# Shaping a helical minibinder against a CENP-V/GFA domain protein

The target is a CENP-V/GFA domain-containing protein from Pseudomonadota, possibly a single domain of the full protein. Its site combines helices and loops, with charged side chains set among small nonpolar residues and exposed backbone.

Target sequence: MTTYPGSCHCGAIKIAYTTDKAPEAMRVGRCACSFCRRHGARTSGDPAGSVEFRAEPGSLSRYRFGLGITDYLLCAKCGTYVGAVMPDDNGQESGQLGIVNVNSLDIRDTFDPAPPLHVYDGEDEARRRARRRKFWMKTTVIA

The binder has 64 residues in three helices, the first two of which face the site.

Starting sequence: GYTLESGKALARAITRRYYEIAAQADEEIDQLYERSARIYVEYREEPSQELYDQMAEILRRLLQ

Co-folded model of the target and the binder:
Amino acid sequence: MTTYPGSCHCGAIKIAYTTDKAPEAMRVGRCACSFCRRHGARTSGDPAGSVEFRAEPGSLSRYRFGLGITDYLLCAKCGTYVGAVMPDDNGQESGQLGIVNVNSLDIRDTFDPAPPLHVYDGEDEARRRARRRKFWMKTTVIA
Amino acid sequence: GYTLESGKALARAITRRYYEIAAQADEEIDQLYERSARIYVEYREEPSQELYDQMAEILRRLLQ
Repeated sequence: MTTYPGSCHCGAIKIAYTTDKAPEAMRVGRCACSFCRRHGARTSGDPAGSVEFRAEPGSLSRYRFGLGITDYLLCAKCGTYVGAVMPDDNGQESGQLGIVNVNSLDIRDTFDPAPPLHVYDGEDEARRRARRRKFWMKTTVIA
Repeated sequence: GYTLESGKALARAITRRYYEIAAQADEEIDQLYERSARIYVEYREEPSQELYDQMAEILRRLLQ
């Protein structure tokens, strides 16, 4: 297991992505939705790994849209989109799954600049949760 | 030939192929990807034809 550090642009949100994958073997992709496209996001998850987002007080913004089941995490100071989280089906944060925006990792320049594009707009809530249970990872947010 | 760059390209190819089929992948396919990722960690430290061939075989199986 290796921990790959990162942060938002101003440093107020620290990221720790823990995985047993070397960068070239990480699953990195792009979501085609208009939010992700506006950000140019490249995201990664590893169901055997984990991510921690540690925010200074007042520096975390949580944005929701669409199905309303996902908190998109932005820095309230610099605007950087750092990752997304989904509470489990019963709303408990202990079962929270998430992904990291690898553009905010220190190793960001090692990734494919144009990784696979995926269209999820046709998923209902049940299918989205099932897909994320397979591919998303244990996530901790400390704000 | 087995170089650092050819192993990197192979690991990326395996990972891209896995990502394309992962929604329908069974546990055996998931384990092939995970094994290739572990082999690639060793390959980065000490490239060899044997490790390269193991990764190449995994890619061939994922392409079937």

All structures and changes in binding described here are computational predictions, not experimental observations. Each variant makes replacements in the binder and is compared with the reference, the best design so far, beginning with the starting sequence.

## The contact face of helices 1 and 2

The first variant combines Thr15Arg, Asp30Glu and Val41Ala. Thr15, in helix 1, rests against target Ala25 and Arg27. In helix 2, Asp30 forms a salt bridge with target Lys134, and Val41 grazes target Asp20 and Ala22. Predicted binding is much weaker, and the binder has no reliable placement. An arginine beside target Arg27 could bring both crowding and repulsion, though the three effects cannot be separated.

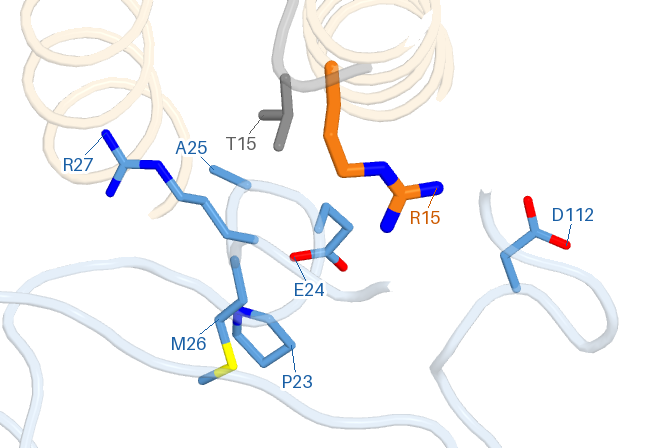
Thr15Arg, with the old side chain in gray, the new one in orange, and target residues including Ala25 and Arg27 in blue. The close-ups each come from a single predicted structure, whose polar contacts are dashed; the text counts only contacts that most of the models share.

Ala22Met and Ala37Ser alter two small side chains. Binder Ala22, late in helix 1, touches target Phe135 and hydrogen-bonds through its backbone to target Lys134, while Ala37 in helix 2 lies against target Lys21. The pair is predicted to destabilize the complex greatly. No clear arrangement emerges; methionine may be too large for its space, or serine too polar.

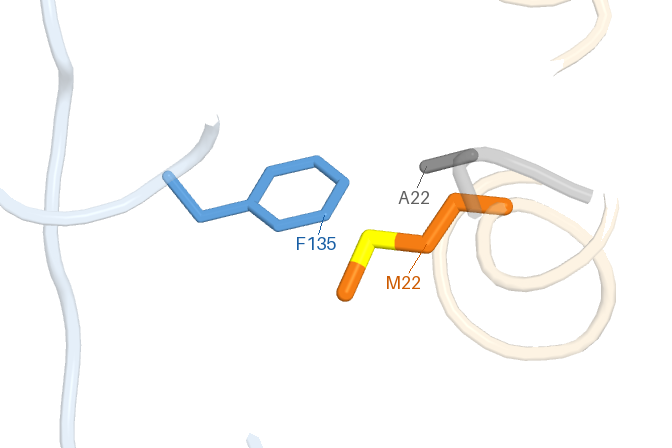
Ala22Met beside target Phe135.

The next variant carries Thr15Ser, Tyr33Arg and Ala37Arg. Thr15 meets target Ala25 and Arg27, and Ala37 meets target Lys21. Tyr33, in helix 2, lies against target Lys21 and Arg27 and hydrogen-bonds to the backbone of target Ala25. Predicted binding is far weaker, with no dependable contacts. Plausibly, two added positive charges are a poor match for basic neighbors whose long side chains can instead lie along an aromatic ring.

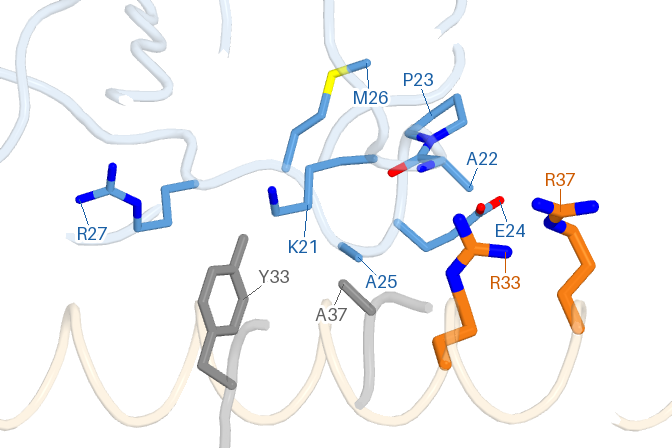
Tyr33Arg and Ala37Arg, overlaid on the reference near target Lys21, Ala25 and Arg27.

Lys8Arg and Thr15Arg both fall in helix 1, where Lys8 touches target Glu24 and Thr15 touches target Ala25 and Arg27. A large destabilization is predicted, leaving the binding geometry uncertain. Since Lys8Arg preserves charge, suspicion falls more on the bulky cation at position 15.

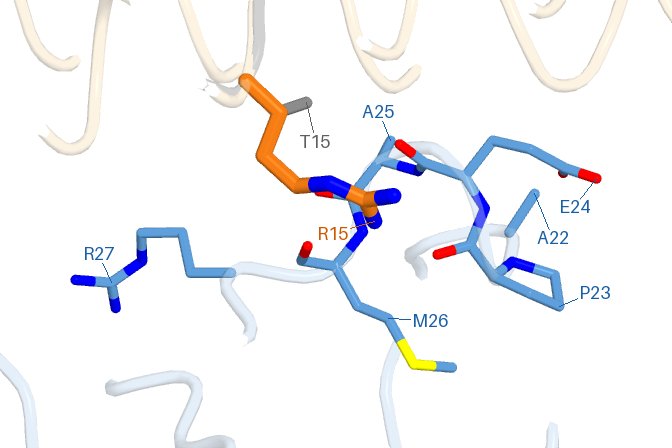
Thr15Arg, overlaid on the reference along target Ala22 through Arg27.

Tyr40Arg changes a helix 2 residue that contacts target Ala22 and Glu24 and hydrogen-bonds to the latter. This replacement alone makes predicted binding much weaker. The binder finds no convincing position, so contacts cannot explain the loss, but a nearby acid evidently does not guarantee that arginine will help.

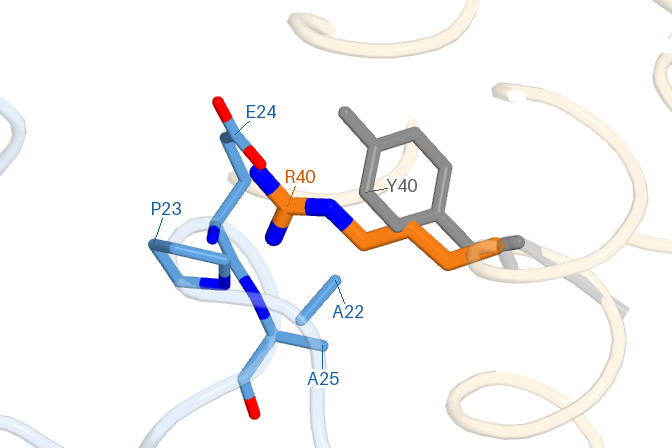
Tyr40Arg, overlaid on the reference near target Ala22 and Glu24.

Tyr40Val replaces the same ring, this time alongside Ala23Glu at the end of helix 1, where alanine only brushes target Phe135. Predicted binding is stronger, and both replacements enter the reference. Glu23 lies against target Phe135, despite the like charge of target Glu123 nearby, while Val40 makes only glancing contact with target Ala22, Glu24 and Ala25.

Elsewhere, binder Arg12 trades its hydrogen bond to the backbone of target Thr110 for a salt bridge with target Glu24. Binder Thr15 and Arg16 gain hydrogen bonds to the backbones of target Glu24 and Ala114, respectively, and binder Ala25 loses its backbone bond to target Lys134. The binder may be settling into a better fit, though neither replacement can take sole credit.

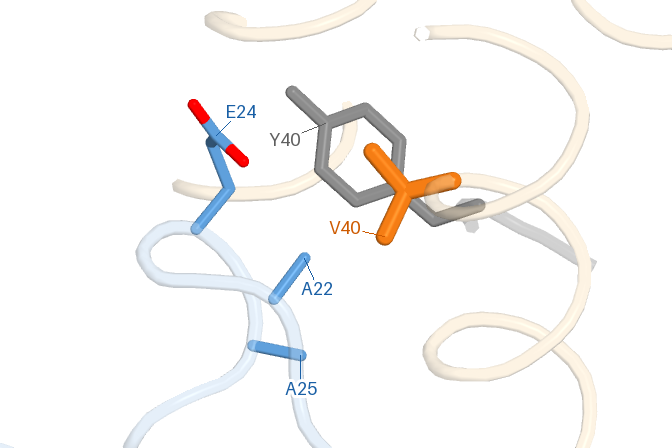
Tyr40Val with target Ala22, Glu24 and Ala25.

## Around target Arg27 and the neighboring loops

Tyr19Pro removes a helix 1 ring that spans target Arg27, Val28, Gly29 and His118. It is predicted to destabilize the complex severely, and no trustworthy interface remains. Proline lacks the backbone NH needed for helical hydrogen bonding, so it probably distorts the helix as well as giving up contact area.

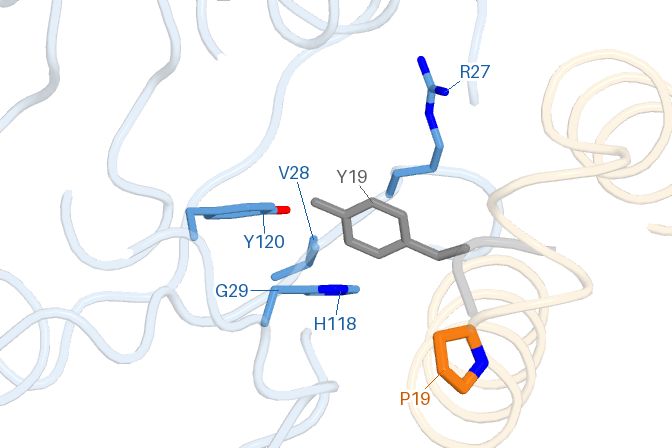
Tyr19Pro, overlaid on the reference near target Arg27, Val28, Gly29 and His118.

Tyr19Leu changes that same tyrosine, together with Tyr52Phe and Ala56Glu at helix 3 positions that have no lasting contact with the target. This variant is predicted to stabilize the complex, and all three replacements are carried forward. Leu19 nestles against target Arg27, Val28 and Pro116, with a backbone hydrogen bond to target His118. Binder Thr15 loses contact with target Arg27, and binder Glu23 is no longer close to target Glu123. Leucine suits a helix and may fit well here, but the helix 3 residues, still away from the interface, could contribute indirectly.

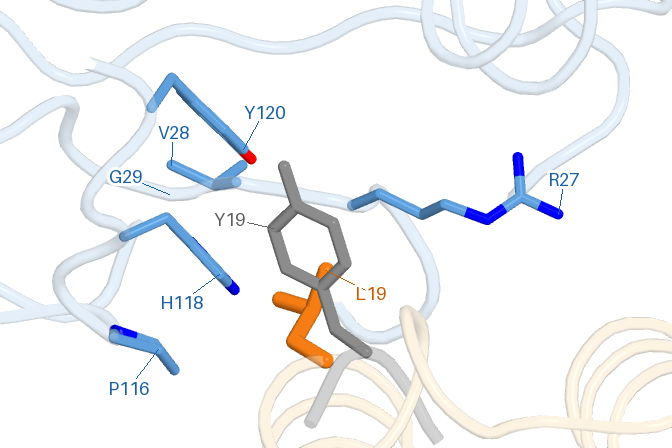
Tyr19Leu among target Arg27, Val28, Pro116 and His118.

Lys8Asn and Asp30Tyr replace the binder's partners in salt bridges to target Glu24 and Lys134, respectively. Predicted binding becomes much weaker. The complex is too uncertain to read, but losing charge pairs at opposite ends of the interface is a reasonable explanation, perhaps compounded by tyrosine's bulk.

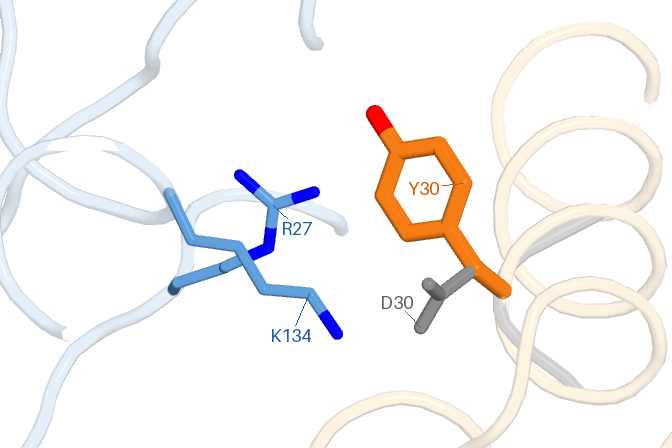
Asp30Tyr, overlaid on the reference near target Arg27 and Lys134.

Another variant joins Arg16Leu, Ala37Gln and Arg44Val. Arg16 pairs with target Asp112, bonds to the backbone of target Ala114 and leans on target Pro116. In helix 2, Ala37 touches target Lys21, and Arg44 pairs with target Glu24. The set is predicted to be strongly destabilizing, with no settled binding mode. Nonpolar side chains cannot reproduce the arginines' salt bridges, and glutamine may crowd position 37.

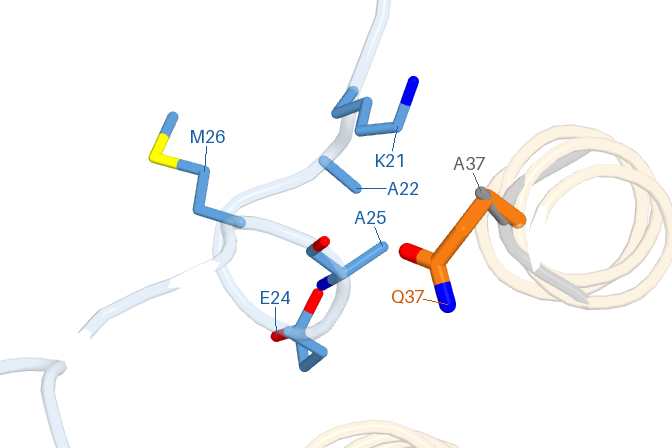
Ala37Gln, overlaid on the reference near target Lys21, Ala22 and Ala25.

Tyr18Trp, Leu19Arg and Ala37Met come together. Tyr18 in helix 1 touches target Arg27, Leu19 touches target Arg27, Val28 and Pro116, and Ala37 touches target Lys21. The result is far weaker predicted binding and an ill-defined interface. Arg19 may repel target Arg27, while the other two replacements add volume that may not fit.

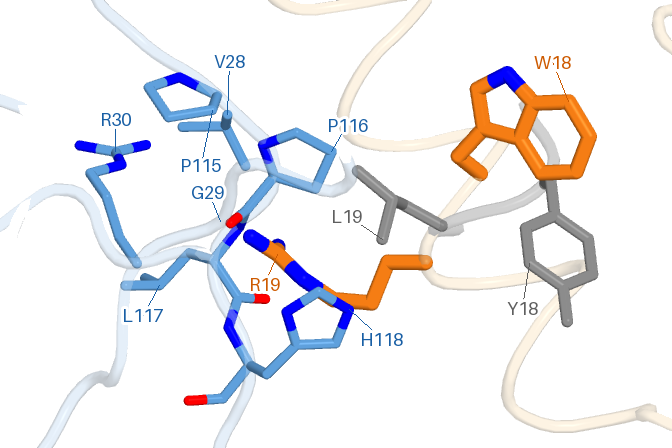
Leu19Arg and Tyr18Trp, overlaid on the reference near target Val28, Arg30, Pro116 and His118.

Leu19Glu, on its own, puts an acid where leucine meets target Arg27, Val28, Pro116 and His118. Predicted binding is stronger, and this variant becomes the reference. Glu19 lies against all of these residues and target Gly29, forming a salt bridge with Arg27 and a hydrogen bond with His118. Binder Thr15 regains target Arg27, and binder Glu23 reaches target Tyr120 and Arg131. Glutamate probably helps because its methylene groups preserve packing while its carboxylate complements the polar surroundings.

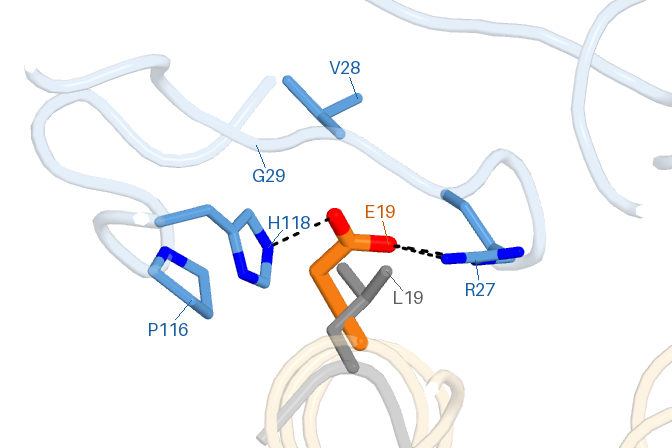
Leu19Glu with target Arg27, Val28, Gly29, Pro116 and His118.

Ala11Gly, Glu19Leu and Gln24Asn all lie in helix 1. Ala11 skims target Glu24, Glu19 holds the contacts just described, and binder Gln24 has no persistent partner. The combination is predicted to destabilize the complex greatly, and the binder cannot be placed with confidence. Leucine forfeits the salt bridge, yet it served in the previous reference, so the other replacements probably contribute, perhaps through glycine loosening the helix.

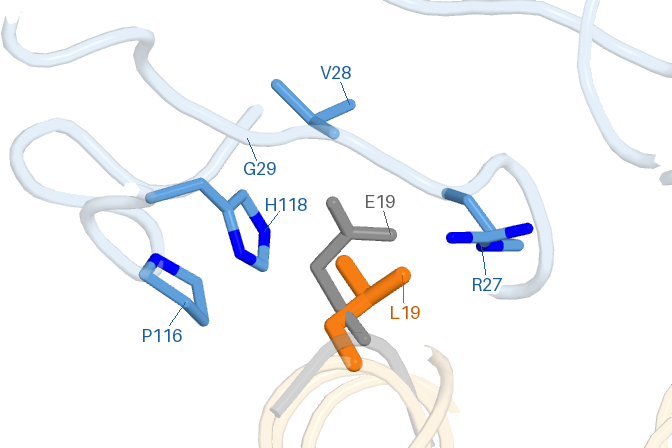
Glu19Leu, overlaid on the reference near target Arg27, Pro116 and His118.

## Along target Asp20 to Glu24

Val41His enlarges a helix 2 residue in faint contact with target Asp20 and Ala22. Predicted binding is essentially unchanged, so the reference keeps valine. His41 hydrogen-bonds to the backbone of target Asp20 and rests on target Ala22, but the salt bridge from binder Asp30 to target Lys134 disappears. Gain and loss may cancel.

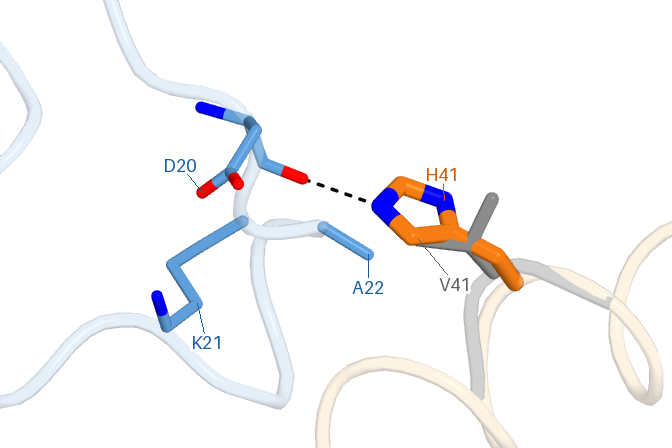
Val41His beside target Asp20, Lys21 and Ala22.

Lys8Arg now appears alone, replacing the lysine that lies against target Glu24. The predicted stability of the complex stays about the same, and lysine is retained. Arg8 forms a salt bridge with target Glu24, against which binder Arg44 also gains packing. That acid already pairs with binder Arg12 and Arg44, so another partner may add little. This tolerance also points toward Thr15Arg as the problem in the earlier pairing, although the reference has since changed.

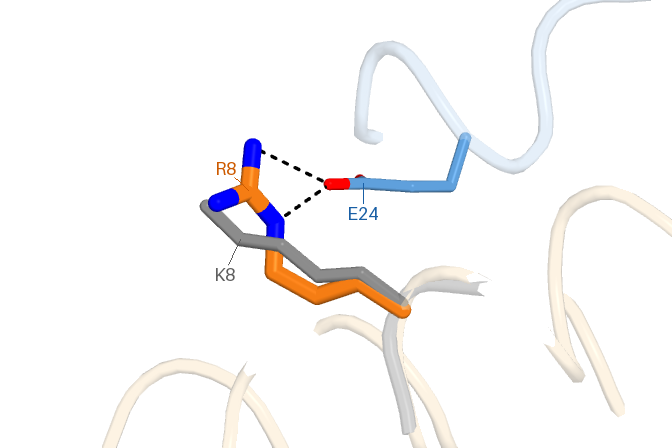
Lys8Arg beside target Glu24.

Ala11Arg and Asp30Gln change an alanine at the fringe of target Glu24 and the aspartate paired with target Lys134. Predicted binding is much weaker, without a credible bound arrangement. Arginine may lack room at position 11, and neutral glutamine cannot keep the salt bridge; either could be responsible.

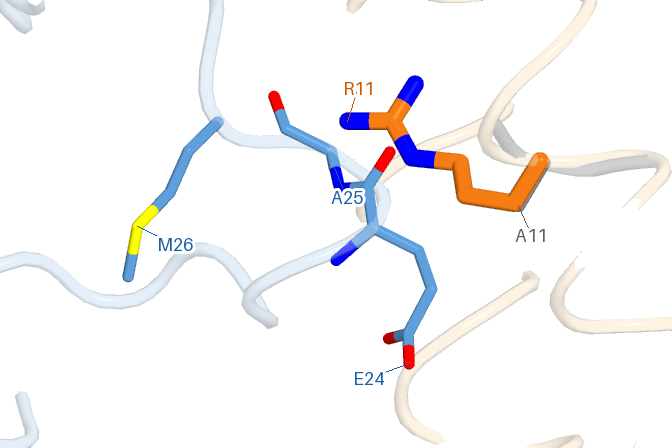
Ala11Arg, overlaid on the reference near target Glu24, Ala25 and Met26.

## The interface as a whole

The best design is the reference established by Leu19Glu. Relative to the start it carries Tyr19Glu, Ala23Glu, Tyr40Val, Tyr52Phe and Ala56Glu. Its predicted binding is far stronger, and its interface is modelled with confidence.

Final sequence: GYTLESGKALARAITRRYEEIAEQADEEIDQLYERSARIVVEYREEPSQELFDQMEEILRRLLQ

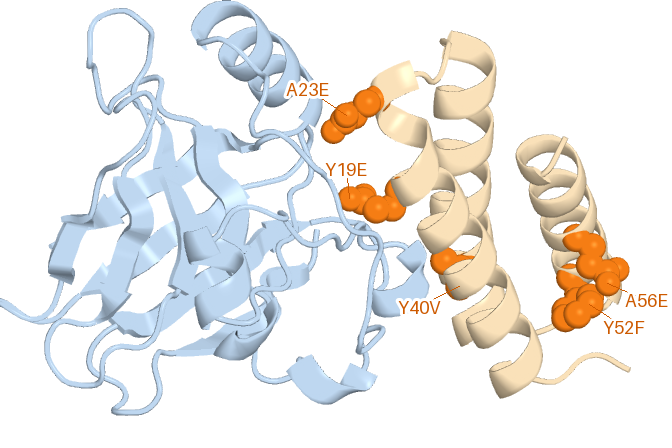
The final complex, with the target in pale blue, the binder in pale orange, and side chains that differ from the start as orange spheres.

The predictions favor a binder that surrounds target Arg27 with glutamate at position 19, a compact threonine at 15 and tyrosines at 18 and 33. Glu19 has the most direct support, since it improves predicted binding as a single replacement. Around this center, the favored design matches charges: binder Arg12 and Arg44 meet target Glu24, binder Arg16 meets target Asp112, and binder Asp30 and Glu34 meet target Lys134 and Lys21. At the edge, binder Glu23 hydrogen-bonds to target Tyr120 and lies against target Arg131.

Alanine appears preferable at binder positions 11, 22 and 37, although that evidence comes from combined replacements. Position 40 accepts valine alongside Glu23, while arginine at 8 and histidine at 41 make little predicted difference. The predictions argue directly against proline at 19 and arginine at 40, and more tentatively against stripping away salt bridges, enlarging the close-fitting alanines or placing positive charge beside target Lys21 and Arg27.